# Swapping side chains in a nanobody against a Lysobacter Hpt domain

The target, an Hpt domain protein from Lysobacter: MKTPGFEPLSRLLRGDAARVRRVLEVFARCTGEDLQQLDRAWASRDWATIGALTHKMKSGCLQIGETSAAEGLASIEREVSAGSADDTLGRIFATTRDELDGVMMRVIAYLAYPDEAGEA

The starting nanobody, numbered sequentially along the chain: QVQLQESGGGLVQAGGSLRLSCAASGSQKYFVGRGWYRQAPGKLRELVAAISSRGRTNYADSVKGRFTISRDNAKNTVYLQMNSLKAEDTAVYYCNASPNYSRDGDKYWGQGTQVTVSS

This is the structural model for those sequences.
């Protein structure tokens, strides 16, 4: 019996629910930590750290099939690399950060389902 | 330690409305997410609605347009407004709270409140 959500990842893993769950557990831990660092880097305008974190998180989002979030992260990375610190970067960051919040919420919801059907 | 207490469940006719509340008590004040799940007899628990600490909401397709999740941070309480109720909404409704994104951070669950929709 399959937990709903993350169909592209499930398809890639041939419906192996345990592997899907393990990938999402690693994603949640790593990206949760990266988001804390990203928020701090944004507050301090640490552009180098922002670039490194968005690059790293982009890979994780692609792995789990969150392509829209990955595109937002790529946009931040591009703007930071170009030296842009204007209103455009601020809007892209806010939009993407909101989207990542949604990704994390969906991952948390998926992981709230039990590992096996019928919890004792 | 955190305790979650649901209230607002009951028996209601199809087409009616109910408002569920979930108050969190204890030392923990911050959660990255709060949500409502439901479990009907013979079915797995499913997500109904969730709200993040940043205010983003997420709904199951089956309840979009009929249910609304909201929160009152001063009361550490989340609500589920359920309108246009249908027989298939009959279930035990559980609230939850997530203190962090990692698996090691245990989710907190309420004991559940029964919602029964009669035709």
């Amino acid at each position: 019996m399959k937990t709903p959500g993350f169909e592209p990842l499930s398809r890639l893993l041939r419906g192996d629910a345990a592997r899907v769950r393990r990938v999402l557990e690693v994603f949640a831990r790593c990206t949760g930590e990266d988001l804390q660092q990203l928020d701090r880097a944004w507050a301090s305008r640490d552009w180098a750290t922002i670039g490194a974190l968005t690059h790293k998180m982009k890979s994780g989002c692609l792995q789990i099939g969150e392509t829209s979030a990955a595109e937002g992260l790529a946009s931040i990375e591009r703007e930071v690399s170009a030296g842009s610190a204007d209103d455009t970067l601020g809007r892209i960051f806010a939009t993407t950060r909101d989207e990542l919040d949604g990704v994390m919420m969906r991952v948390i919801a998926y992981l709230a389902y039990p590992d096996e059907a019928g919890e004792a | 330690q955190v305790q979650l207490q649901e209230s607002g469940g009951g028996l209601v006719q199809a087409g009616g409305s109910l408002r569920l509340s979930c108050a969190a008590s204890g030392s923990q004040k911050y959660f990255v997410g709060r949500g409502w799940y439901r479990q009907a007899p013979g079915k797995l628990r499913e997500l109904v609605a969730a709200i993040s600490s940043r205010g983003r909401t997420n709904y199951a397709d089956s309840v979009k347009g009929r249910f609304t999740i909201s929160r009152d941070n001063a009361k550490n309480t989340v609500y589920l407004q359920m309108n246009s109720l249908k027989a298939e909404d009959t279930a035990v409704y559980y609230c939850n709270a997530s203190p962090n994104y990692s698996r090691d951070g245990d989710k907190y669950w309420g004991q559940g409140t029964q919602v029964t929709v009669s035709s």

All structures and binding outcomes here are computer predictions, not laboratory measurements.

## 1. R56T

Q: In CDR2, R56 rests against the target's G102, close to the like-charged target R106. What does R56T do?

A: The design is predicted to bind more tightly and becomes the current lead. T56 packs against and hydrogen-bonds to target D101, while binder R54 gains a salt bridge to target D98. Relieving charge repulsion and adding polar contacts probably both help.

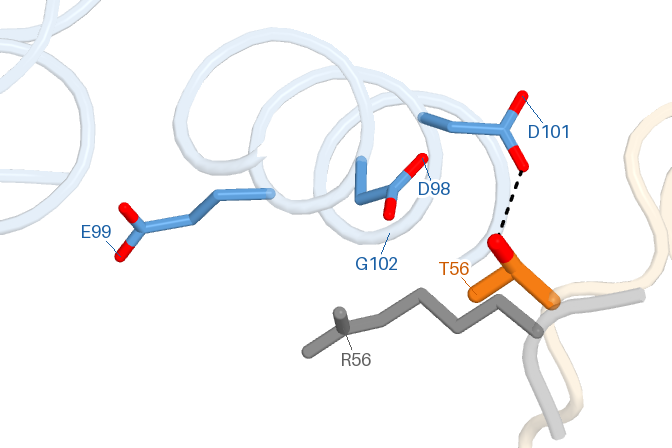
R56T near target D98, D101 and G102, with the old side chain gray, the new one orange and target residues blue. In every panel, a dashed line is a polar contact in that particular model; a bond that most other predictions lack is treated as absent in the text.

## 2. N58I

Q: N58, also in CDR2, only grazes target M105, R106 and A109. How does N58I fare?

A: Predicted binding is stronger, and I58 joins T56 in the current lead. Isoleucine packs against target M105 and R106, whose long carbon chains likely suit it better than they suit a polar amide.

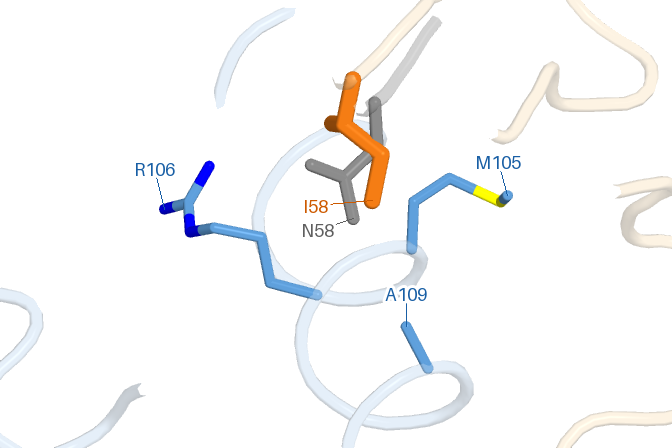
N58I beside target M105, R106 and A109.

## 3. I51F

Q: CDR2's I51 makes only slight contact with target M105. What happens with I51F?

A: The swap is predicted to destabilize the complex and is dropped. F51 still just brushes target M105, so the contacts don't explain the loss.

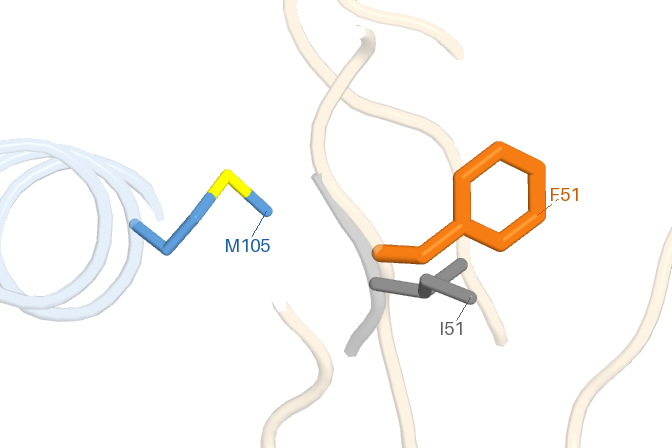
I51F and target M105.

## 4. S52F

Q: S52 in CDR2 hydrogen-bonds to target D101 and lies against target M105. What about S52F?

A: Predicted binding is far weaker, and no reliable binding position emerges. Phenylalanine has no hydroxyl to offer the aspartate, and its ring probably crowds the target helix.

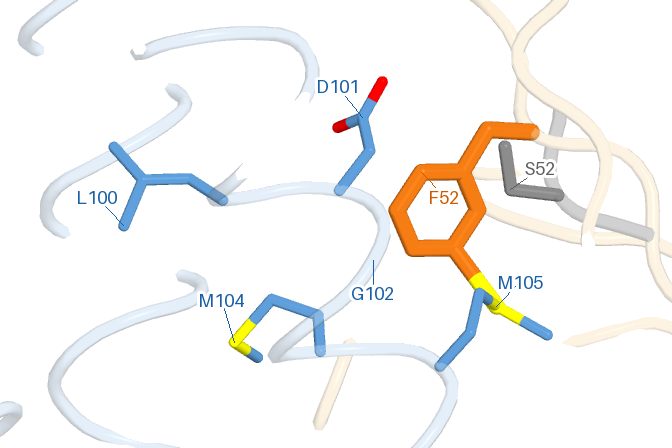
S52F among target D101, G102, M104 and M105.

## 5. S52N, R54Q, I58H and S98R

Q: In CDR2, S52 bonds to target D101, R54 pairs with target D98, and I58 packs on target M105 and R106. CDR3's S98 grazes target I108. What if S52N, R54Q, I58H and S98R come together?

A: This design is predicted to bind much more weakly and cannot be placed with confidence. Several established contacts are disturbed at once, so no single swap can be blamed.

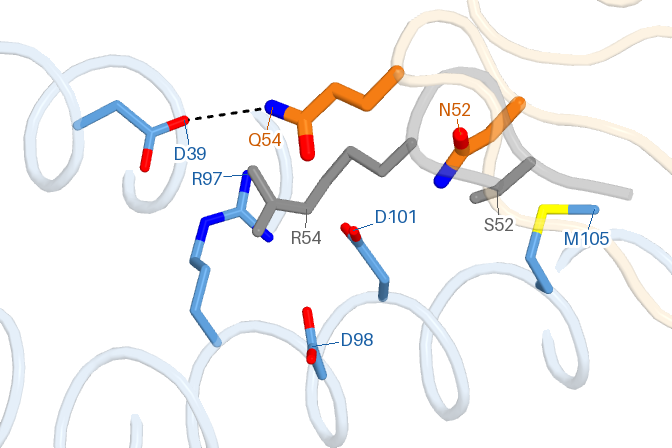
R54Q and S52N near target R97, D98, D101 and M105.

## 6. A50G, S52D, R54K and R103H

Q: CDR2's A50 skims target M105, while S52 and R54 engage target D101 and D98. In CDR3, R103 forms a salt bridge with target E25, near target R21. How do A50G, S52D, R54K and R103H fare?

A: Predicted binding is weaker, so the current lead stays. K54 pairs with target D101 instead of D98, and H103 hydrogen-bonds to target E25 and the backbone nearby. However, positions 52 and 56 both lose their hydrogen bonds to target D101. Repulsion between that aspartate and the binder's new D52 is plausible, though untested alone.

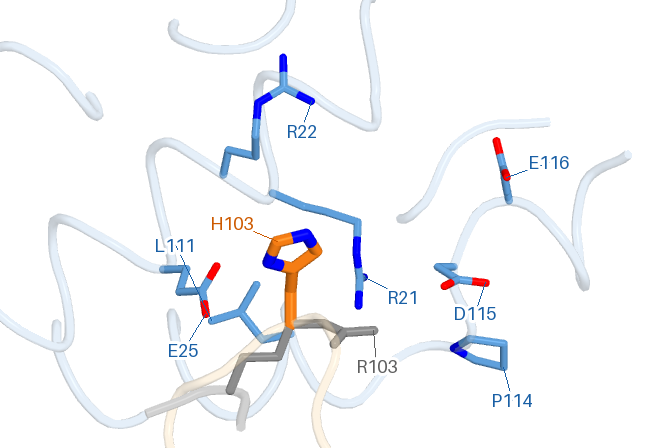
R103H near target R21, R22 and E25.

## 7. Y101F

Q: In the current lead, CDR3's Y101 lies across target A28, G32, M104 and I108. Does Y101F change anything?

A: Predicted binding is essentially unchanged, and tyrosine stays. F101 covers the same residues, suggesting that the ring does the work on this nonpolar patch and the hydroxyl adds little.

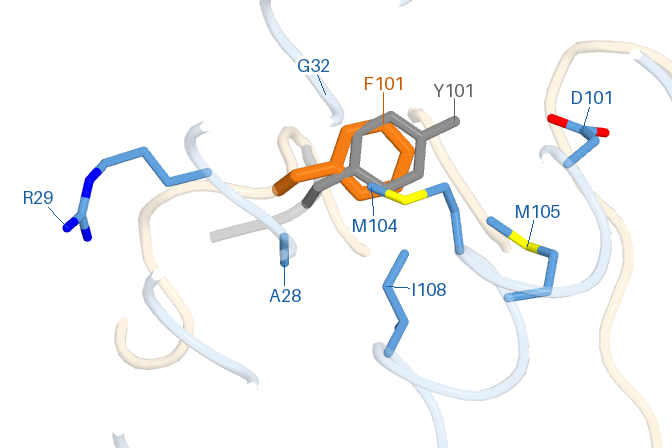
Y101F against target A28, G32, M104 and I108.

## 8. G33P, I51Y, Y101E and R103P

Q: CDR1's G33 grazes target M105 and I108, and I51 grazes target M105. Y101 covers the nonpolar patch, and R103 pairs with target E25. What comes of G33P, I51Y, Y101E and R103P?

A: The set is predicted to destabilize the complex severely, and the nanobody docks differently. P33, E101 and P103 make no stable target contacts, while Y51 still skims target M105. A charged glutamate seems ill suited to the nonpolar patch, but any of the swaps could contribute.

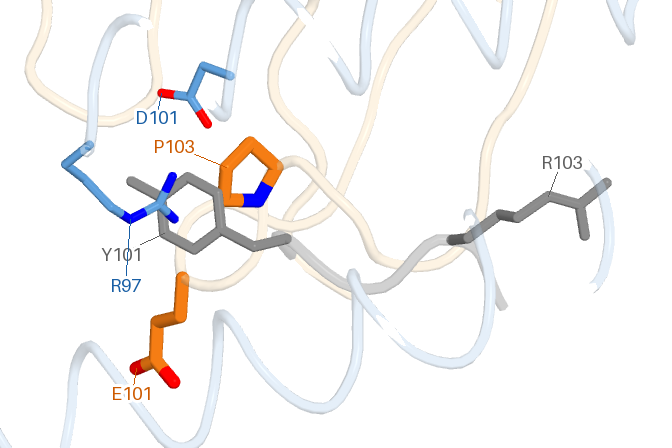
Y101E and R103P near target R97 and D101, with the old binder laid onto the new pose.

## 9. T56L

Q: T56 packs against target D101 and hydrogen-bonds to it. How does T56L compare?

A: It is predicted to bind more weakly and is set aside. L56 leans on target G102 and M105 instead, and framework L44 picks up target P114. That packing apparently fails to make up for leaving target D101.

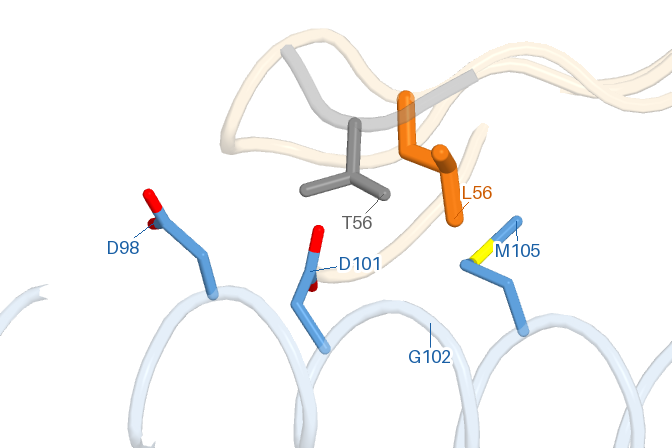
T56L near target D98, D101, G102 and M105.

## 10. I51L, S52V, R54K and Y101M

Q: I51 brushes target M105, S52 and R54 hold target D101 and D98, and Y101 reaches target M104 and I108. What do I51L, S52V, R54K and Y101M do?

A: Predicted binding is much weaker, with no trustworthy model of the complex. The swaps look mild, yet they remove a hydroxyl, a guanidinium group and an aromatic ring from contact positions. Their separate costs are unknown.

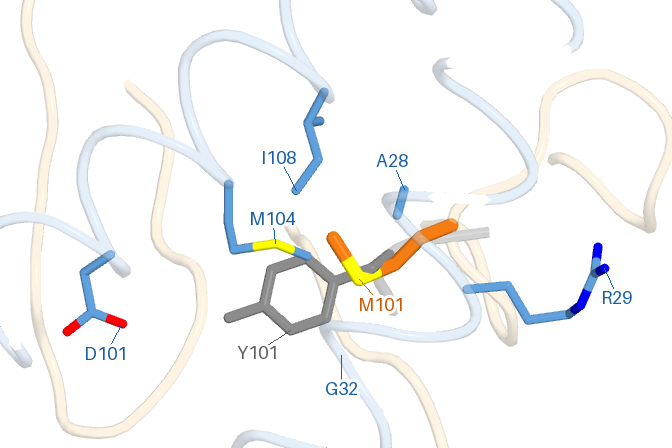
Y101M near target A28, G32, M104 and I108.

## 11. S52Y

Q: S52 sits against target M105 with a hydrogen bond to target D101. What is the effect of S52Y?

A: The nanobody is predicted to bind far more weakly, and its placement is uncertain. Tyrosine has a hydroxyl but fares like phenylalanine, which suggests that there is no room for a ring.

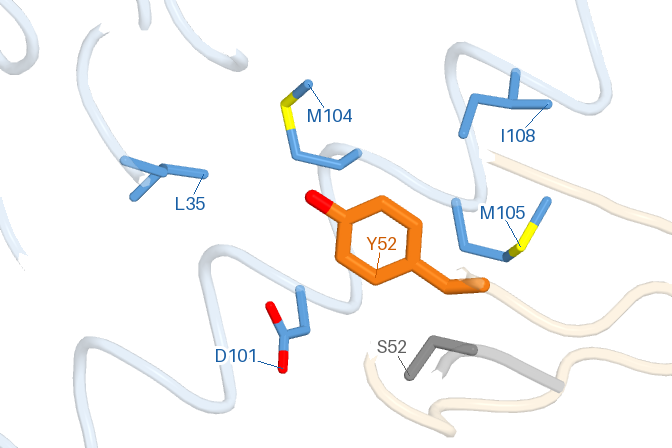
S52Y among target D101, M104, M105 and I108.

## 12. R54Y

Q: R54 packs on target R97 and D101 and forms a salt bridge with target D98. How does R54Y turn out?

A: The swap is predicted to destabilize the complex greatly. Y54 keeps the packing but loses the salt bridge. Pairing with the acidic surface seems to be worth more than any repulsion from target R97 costs.

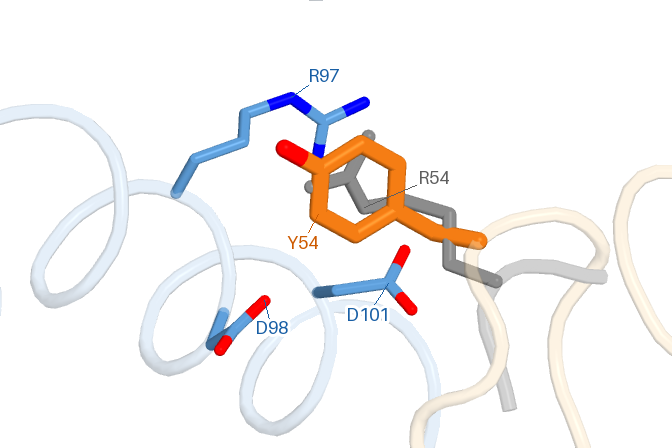
R54Y beside target R97, D98 and D101.

## 13. S98A

Q: The binder's S98 has only a glancing contact with target I108. What does S98A bring?

A: Predicted binding stays about level, and the current lead keeps serine. A98 makes the same faint contact, so the hydroxyl probably matters little.

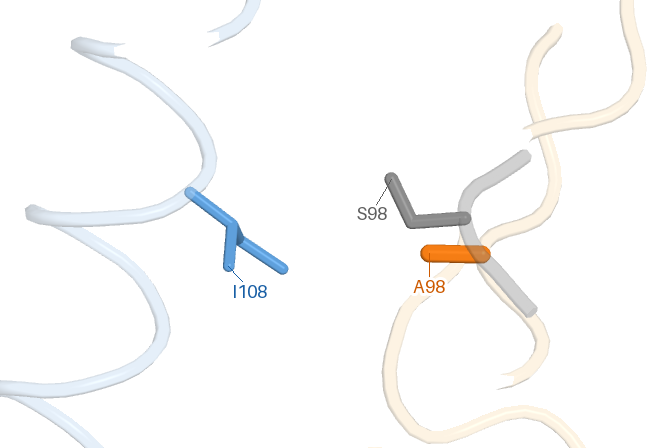
S98A and target I108.

## 14. I58V

Q: I58 nestles against target M105 and R106. What happens with I58V?

A: Predicted binding is weaker, so isoleucine stays. V58 touches the same residues but, being one carbon smaller, likely buries less nonpolar surface.

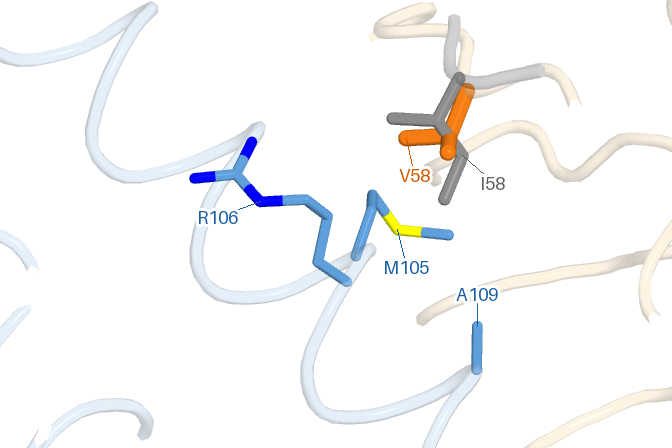
I58V beside target M105, R106 and A109.

## 15. I51E

Q: I51 hardly reaches target M105. Does I51E make a difference?

A: This design is predicted to bind more weakly. E51 is just as distant, and binder T56 stops packing on target D101. With phenylalanine also unfavorable, isoleucine may serve mainly to support the shape of CDR2.

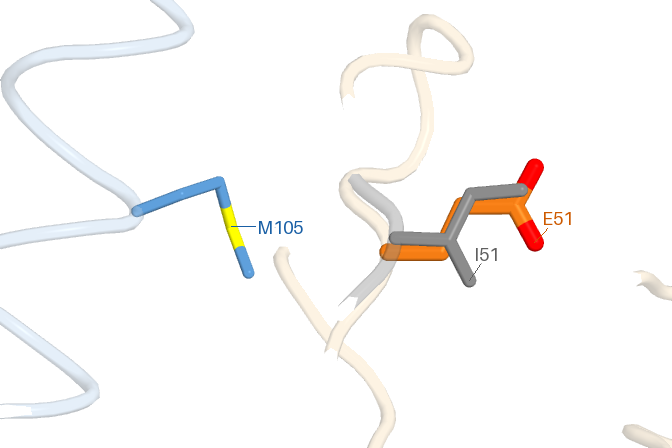
I51E and target M105.

## 16. S52Y, R54N, T56K and R103K

Q: S52 and T56 hydrogen-bond to target D101, while R54 and R103 pair with target D98 and E25, respectively. What follows from S52Y, R54N, T56K and R103K?

A: Predicted binding is far weaker, and no dependable arrangement of the two proteins appears. S52Y did this alone, so it may be explanation enough.

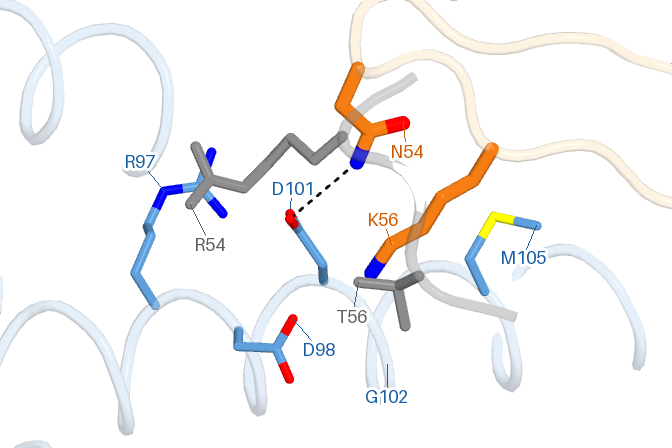
R54N and T56K near target R97, D98, D101 and M105.

## 17. T56I, T57A, S102D and R103P

Q: T56 bonds to target D101, and R103 pairs with target E25 near target R21. CDR2's T57 and CDR3's S102 have no lasting target contacts. How do T56I, T57A, S102D and R103P fare?

A: Together they are predicted to stabilize the complex, and all four enter the current lead. Binder D102 and the existing D104 both form salt bridges with target R29, and P103 packs on target E25 and R29. I56 gives up the hydrogen bond but packs on target D98 and D101. A57 makes no steady contact, and Y101 lets go of target A28.

CDR3 now complements target R29 and no longer holds a positive charge near target R21. That may explain the gain, although no swap is isolated. R103P also appeared in design 8, so it cannot be judged apart from its companions.

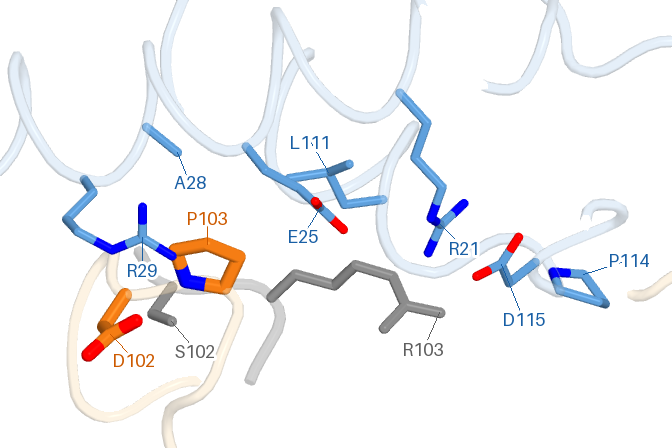
R103P and S102D near target R21, E25, A28 and R29.

## 18. Q28T

Q: CDR1's Q28 has no consistent contact with the target. What does Q28T do?

A: Predicted binding is weaker, and glutamine stays. T28 makes no steady contact either, leaving the drop unexplained.

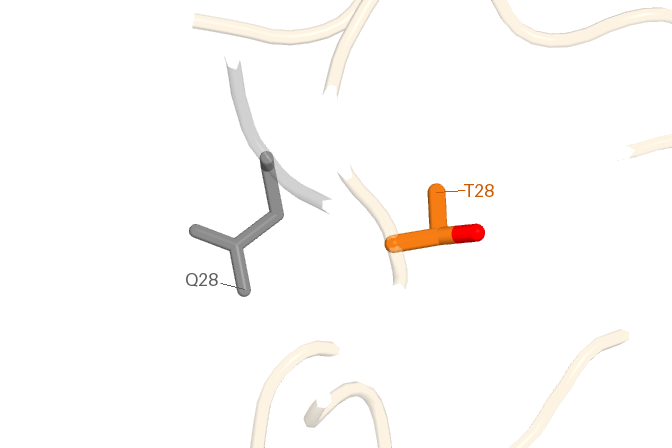
Q28T, with the old binder laid onto the new pose and no target residue close enough to draw.

## The final design

Design 17 is the best overall, with a confidently modelled interface and much stronger predicted binding than the start. It carries R56I, T57A, N58I, S102D and R103P.

Its sequence: QVQLQESGGGLVQAGGSLRLSCAASGSQKYFVGRGWYRQAPGKLRELVAAISSRGIAIYADSVKGRFTISRDNAKNTVYLQMNSLKAEDTAVYYCNASPNYDPDGDKYWGQGTQVTVSS

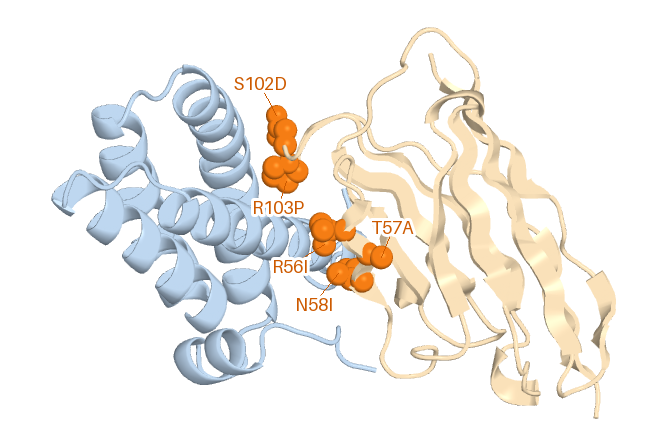
The final complex, with the target pale blue, the binder pale orange and side chains that differ from the start as orange spheres.

## What this target wants

In CDR2, the predictions favor a small hydrogen-bonding serine at 52 for target D101, arginine at 54 for target D98 and D101, and isoleucine at 58 against target M105 and R106. At 56, threonine and isoleucine both stay on target D101, though isoleucine was tried only alongside other swaps.

In CDR3, tyrosine and phenylalanine at 101 suit target G32, M104 and I108 about equally. The favored loop also presents D102 and D104 to target R29, with P103 packed alongside. Framework Y37, R45, E46 and L47, never swapped, complete the interface around target A109, A112 and Y113.

The predictions argue most strongly against aromatic rings at 52 and against trading R54 for tyrosine. They also disfavor arginine or leucine at 56, asparagine or valine at 58, and phenylalanine or glutamate at 51. Even residues with little or no target contact, such as the binder's I51 and Q28, are not necessarily free to change.